# Mutating a nanobody against a RelE/ParE family toxin

A helical methionine, ringed by nanobody side chains in the starting model, was the most distinctive residue of this site on a type II toxin-antitoxin system RelE/ParE family toxin from Rhizobiaceae. All structures and outcomes here were computed, and none was measured.

Target: MTVRLTVEAGRDLAEIARYTVTAFGVAQAMHYAALIEHAMGLLAENPLRPASRARDELRPGVRSMHLSRAAARRHAAAHVLYYHLVAGPDEAQDIVILRVLHERMEPLKRLVDANSPEKDSPP

Starting nanobody: ELQLVESGGGLVQAGGSLTVSCAASGFTISTYSVHWSRQAPGKERELVATIYRTGVTYYADTVKGRFTISRDNAKNTLYLQMNSLKPEDTAMYYCARFSLEKGSTIYWGQGTQVTVSG

Structure prediction before any mutation:
């Protein structure tokens, strides 16, 4: 099982890193990057783990997991991973991270762009 | 034993290009986020670029569009390609790995000096 990111999720990570360096310094930015990766590893082990939540009200098949559920210390994180499962080759499933949003952000509108099909264009 | 060894630094003229490398041993770079940082004399250390396990990248605003972080997993080596170099890029360049393990440790290399003249 692999973990892939949408373009939007990749931009979210870059913005988080930029903010964290500015607000808390290099060491905290590196720590937060490692925490995000640990969380993705937990999802790769079990994408339906008890720490995650079904979020079908946002879109069918979307799940979320708060990064604090991957942290050793409480209050160590303020972001939420939004993801879904897609069929890979040979019936394997892949995890696609749709967005990584601050807990105070409204996810519904922000997920539209990450899940939007390509715009209609003539061939 | 975990080691990070930077190389490839040197003197280059403004507008030029340079690639620095970081050979890792004792861990597999593709399984962690790894970073380039830099420190100029009299200044605080600055995070320059990050590559996550998944391949997603981050760049500081001061280098975005000019620098490229990459890795060669077969050689267990991290790279920083630096283009359009400016005198302000003059610094000691370090690669680093952060560990969430006991003690929350940053592993640094010894650094490689990059000097941009002009």

Numbering is sequential along each chain, not by an antibody scheme, and residues belong to the nanobody unless assigned to the target. The methionine, target M30, lay against nanobody H35, A96, F98, I106 and W108, while target E37 formed hydrogen bonds with CDR1 and CDR2. Each mutant was built from and compared with the current lead, initially the starting nanobody.

## 1. Y52W

Y52W, in CDR2, came out far ahead in the prediction and became the current lead. Tryptophan rested on target L13, A33 and E37, as tyrosine had. Its larger ring probably covered the same patch more completely.

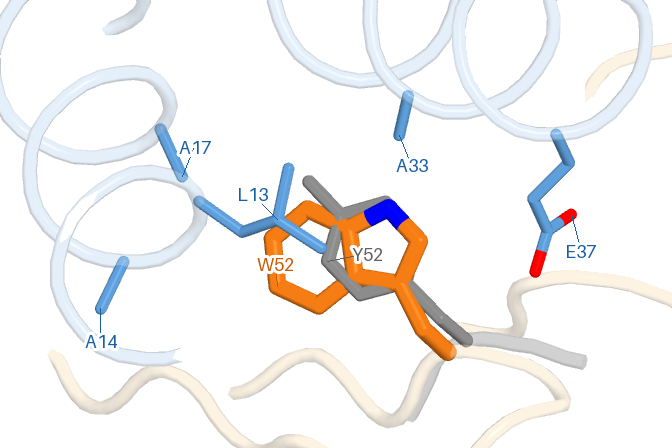
Y52W near target L13, A33 and E37, with the old side chain gray, the new one orange and target residues blue. Only one of the repeated predictions is pictured each time, with dashes for its possible hydrogen bonds; the text goes by what most predictions agree on, which may be fewer bonds.

## 2. S33R

The CDR1 mutation S33R was computed to be highly unfavorable. Serine had hydrogen-bonded to target E37, whereas the mutant could not be placed reliably. Although arginine complements glutamate in charge, it may have been too long for this space.

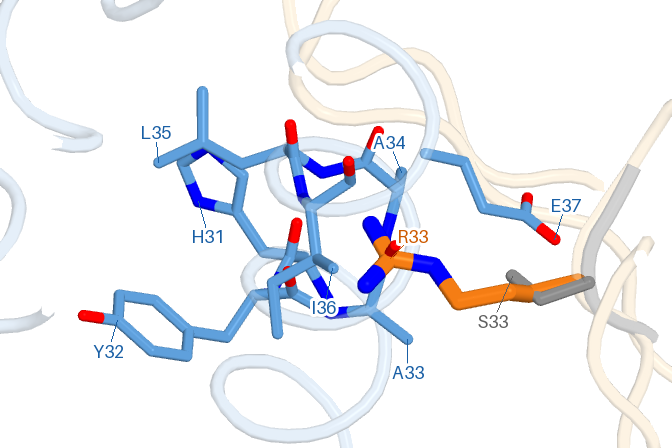
S33R overlaid on the earlier design's pose, near target A33, A34 and E37.

## 3. W52L

With W52L, the nanobody was predicted to bind much more weakly. Tryptophan had covered target L13, A33 and E37, but leucine yielded no dependable binding mode, suggesting that hydrophobicity alone could not replace the broad ring.

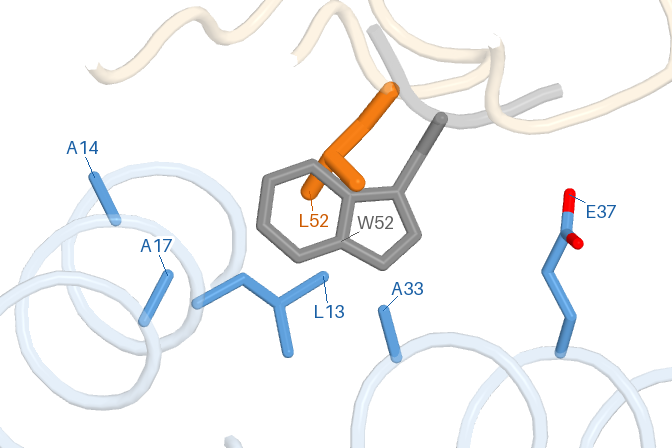
W52L with target L13, A33 and E37.

## 4. T54V and F98S

Together, T54V in CDR2 and F98S in CDR3 came out about level in the prediction and were not adopted. Position 54 stayed against target L5. Serine gave up phenylalanine's packing on target H31 and A34 but still touched target M30 and bonded to its backbone. Meanwhile, nanobody S33 lost its hydrogen bonds to target E37, possibly offsetting any gain.

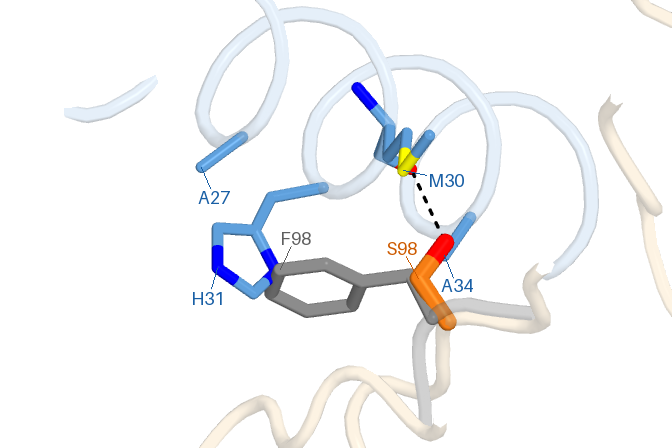
F98S with target M30, H31 and A34.

## 5. Y32H

Y32H, in CDR1, made little difference in silico and was set aside. Both side chains only grazed target E37, consistent with a peripheral position.

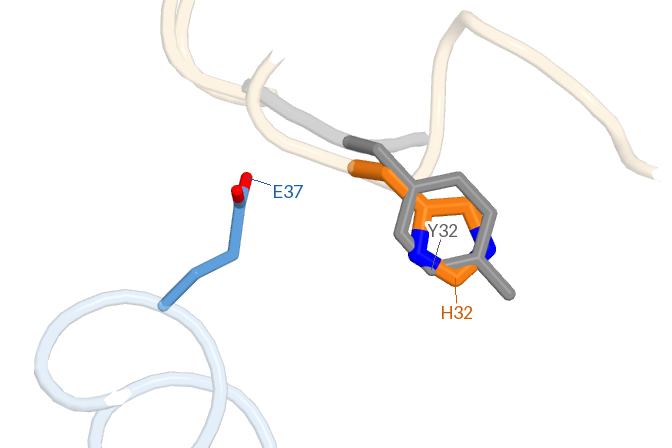
Y32H beside target E37.

## 6. W52M

W52M underperformed badly in silico. Methionine still reached target L13 and E37, but exchanged target A33 for I36. Like leucine, it presumably lacked the wide, rigid face that suited this patch.

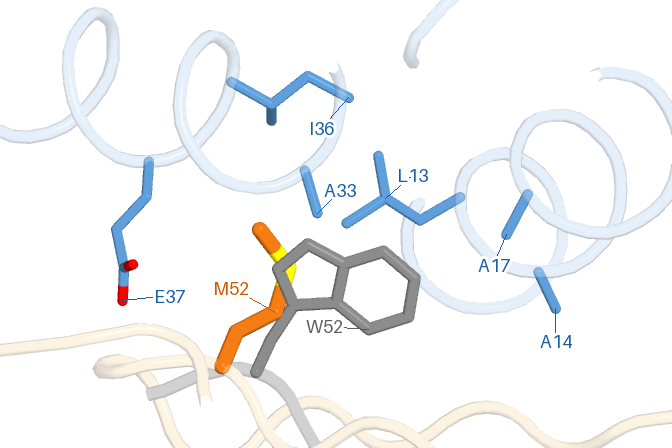
W52M with target L13, A33, I36 and E37.

## 7. A96Y

A96Y, at the base of CDR3, fell far behind in the prediction. Alanine had sat against target M30, and with tyrosine no convincing complex emerged. The ring probably crowded the methionine.

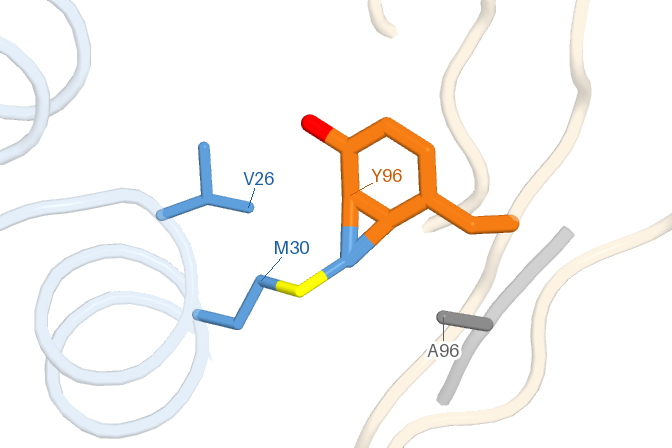
A96Y with target V26 and M30.

## 8. S33V

S33V was predicted to bind more tightly and joined Y52W in the current lead. Valine lost serine's side-chain hydrogen bond to target E37, kept the backbone one, and nestled against target A33, A34 and E37. Nanobody W52 also gained a hydrogen bond to the backbone of target A33. A compact nonpolar group seemed to suit this alanine-rich surface.

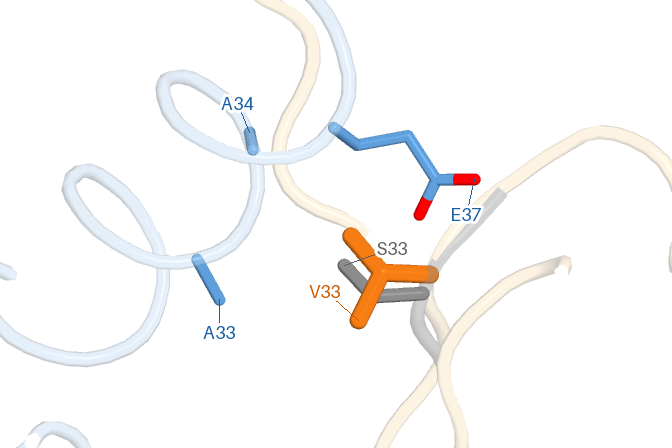
S33V with target A33, A34 and E37.

## 9. Y58F and L100V

Combining Y58F in CDR2 with L100V in CDR3 was computed to be strongly unfavorable. Phenylalanine retained tyrosine's contacts with target A14, A17 and R18, while valine kept target A34 but traded H38 for L35. The hydrogen bond from nanobody W52 to target A33 disappeared. This mutant alone could not separate the two mutations' effects.

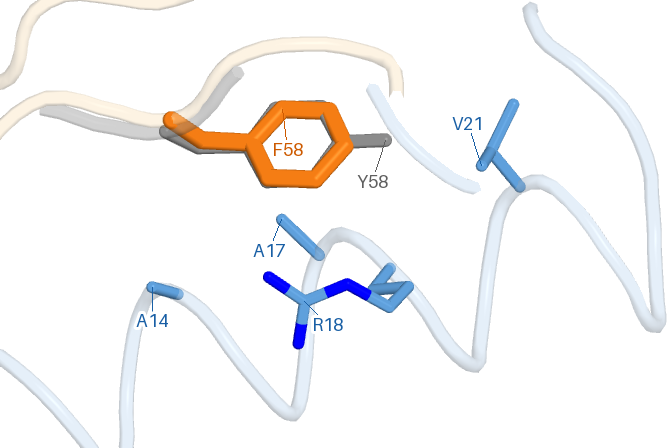
Y58F with target A14, A17 and R18.

## 10. H35M

H35M, in CDR1, came out far behind in the prediction. Methionine touched target M30 as histidine had, but nanobody V33 lost target A34, and nanobody W52 lost its hydrogen bond. Histidine may therefore have helped hold its neighbors in register.

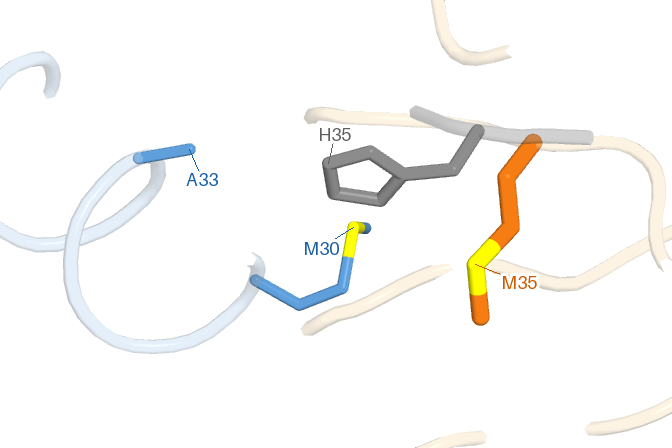
H35M with target M30 and A33.

## 11. L100R

Predicted binding was essentially unchanged by L100R, and the current lead kept leucine. Arginine left target A34 but stayed against target H38 and hydrogen-bonded to it. The polar contact plausibly made up for the lost packing.

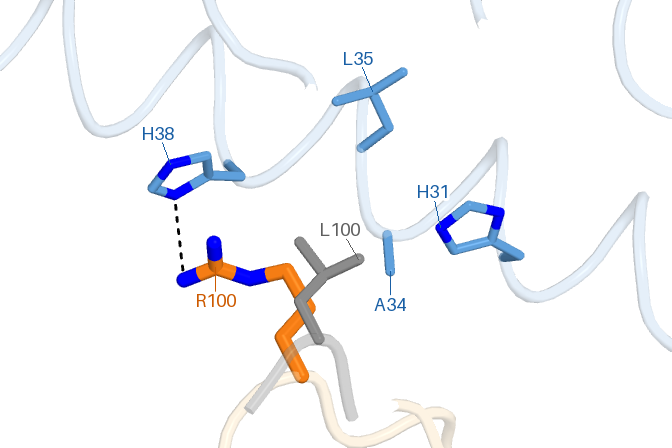
L100R with target A34 and H38.

## 12. A96R

The A96R mutant was predicted to bind far more weakly. Alanine had fitted against target M30, whereas arginine left the nanobody's placement uncertain. Together with A96Y, this suggested too little room for a large side chain.

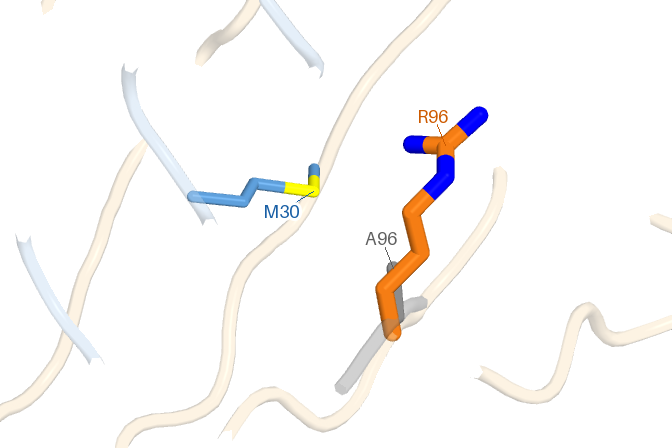
A96R overlaid on the earlier design's pose, beside target M30.

## 13. L100V

On its own, L100V underperformed in silico. The shorter side chain lost target H38 and only brushed target A34, so reach appeared to matter. The larger loss in mutant 9 implied that removing the hydroxyl of nanobody Y58 had added a cost, at least in that pairing.

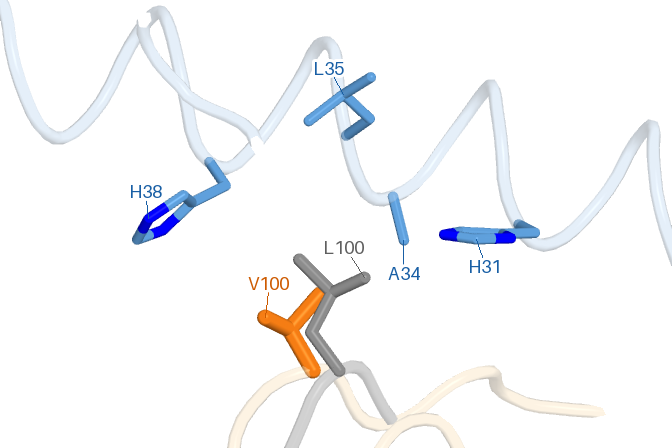
L100V with target A34, L35 and H38.

## 14. V33K

V33K was computed to be very unfavorable. Valine's fit against target A33, A34 and E37 gave way to an unreliable model. As with arginine, length probably outweighed any attraction to the glutamate.

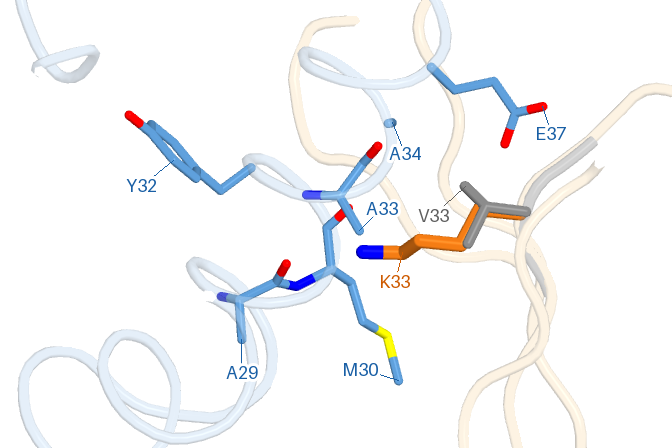
V33K overlaid on the earlier design's pose, near target A33, A34 and E37.

## 15. H35L and I106V

H35L with the CDR3 mutation I106V underperformed by a wide margin in silico. Leucine remained on target M30, but position 106 lost target A27 and found no stable partner. Nanobody W52 again lost its hydrogen bond. The resemblance to H35M pointed toward the missing histidine, although neither mutation was tested alone.

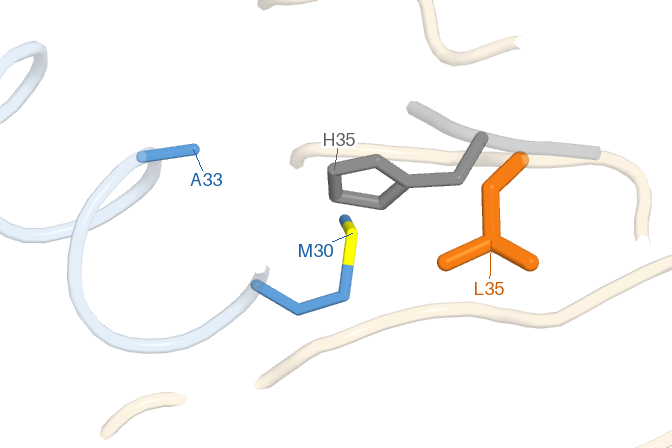
H35L with target M30 and A33.

## 16. T54V and F98S

Repeated on the current lead, which now carried S33V, T54V and F98S came out ahead in the prediction, and both were kept. Valine added target V3 to threonine's contact with target L5. Serine again replaced the ring's wider packing with a hydrogen bond to the backbone of target M30, while nanobody L100 gained target L35 and nanobody I106 gained target M30. Unlike in mutant 4, position 33 had no side-chain hydrogen bond to lose, which may explain the difference. Neither mutation could be credited separately.

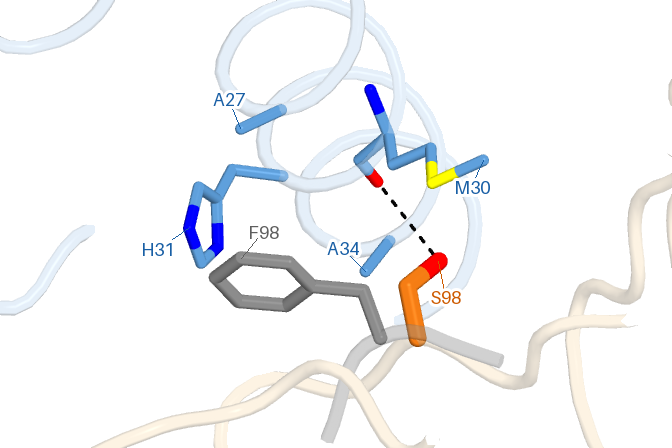
F98S with target A27, M30, H31 and A34.

## 17. T105S

T105S, in CDR3, was computed to be roughly neutral and was not retained. Threonine had hydrogen-bonded to target H31, which serine hardly reached, so that bond apparently contributed little.

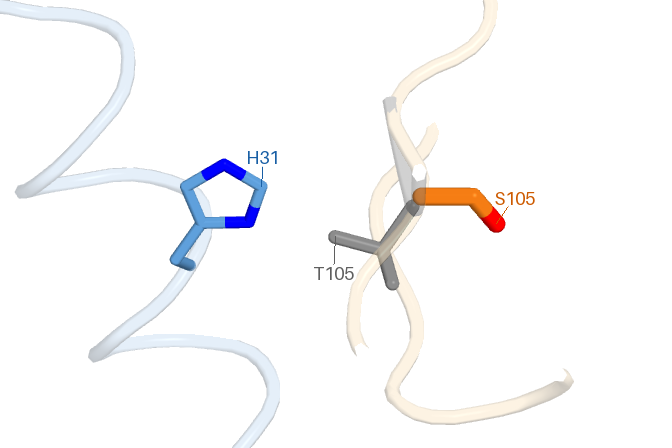
T105S beside target H31.

## The final design and what the target favors

The best design was mutant 16, carrying S33V, Y52W, T54V and F98S. It was predicted to bind far more tightly than the starting nanobody, with a confidently modelled interface.

Final nanobody: ELQLVESGGGLVQAGGSLTVSCAASGFTISTYVVHWSRQAPGKERELVATIWRVGVTYYADTVKGRFTISRDNAKNTLYLQMNSLKPEDTAMYYCARSSLEKGSTIYWGQGTQVTVSG

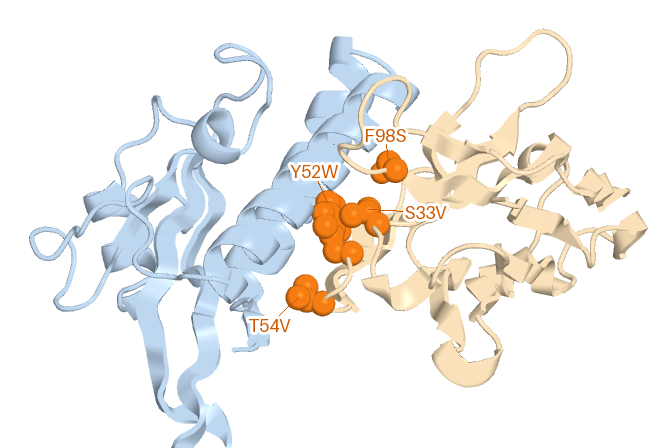
The final complex, with the target pale blue, the nanobody pale orange and side chains that differ from the start as orange spheres.

The predictions favored close, largely nonpolar packing against the target's helices. Position 52 needed a broad aromatic face, best supplied by tryptophan, over target L13, A33 and E37, with a compact valine nearby at position 33. Around target M30, they favored histidine at nanobody position 35 and a small alanine at 96. Valine at 54 and serine at 98 helped as a pair once S33V was present. Position 100 suited side chains long enough to reach target H38, such as leucine or arginine, and tyrosine was the safer choice at 58.

The changes to avoid, according to the predictions, were long basic residues at 33, bulk at 96, leucine or methionine at 52, nonpolar replacements for histidine at 35, and shortening position 100 to valine.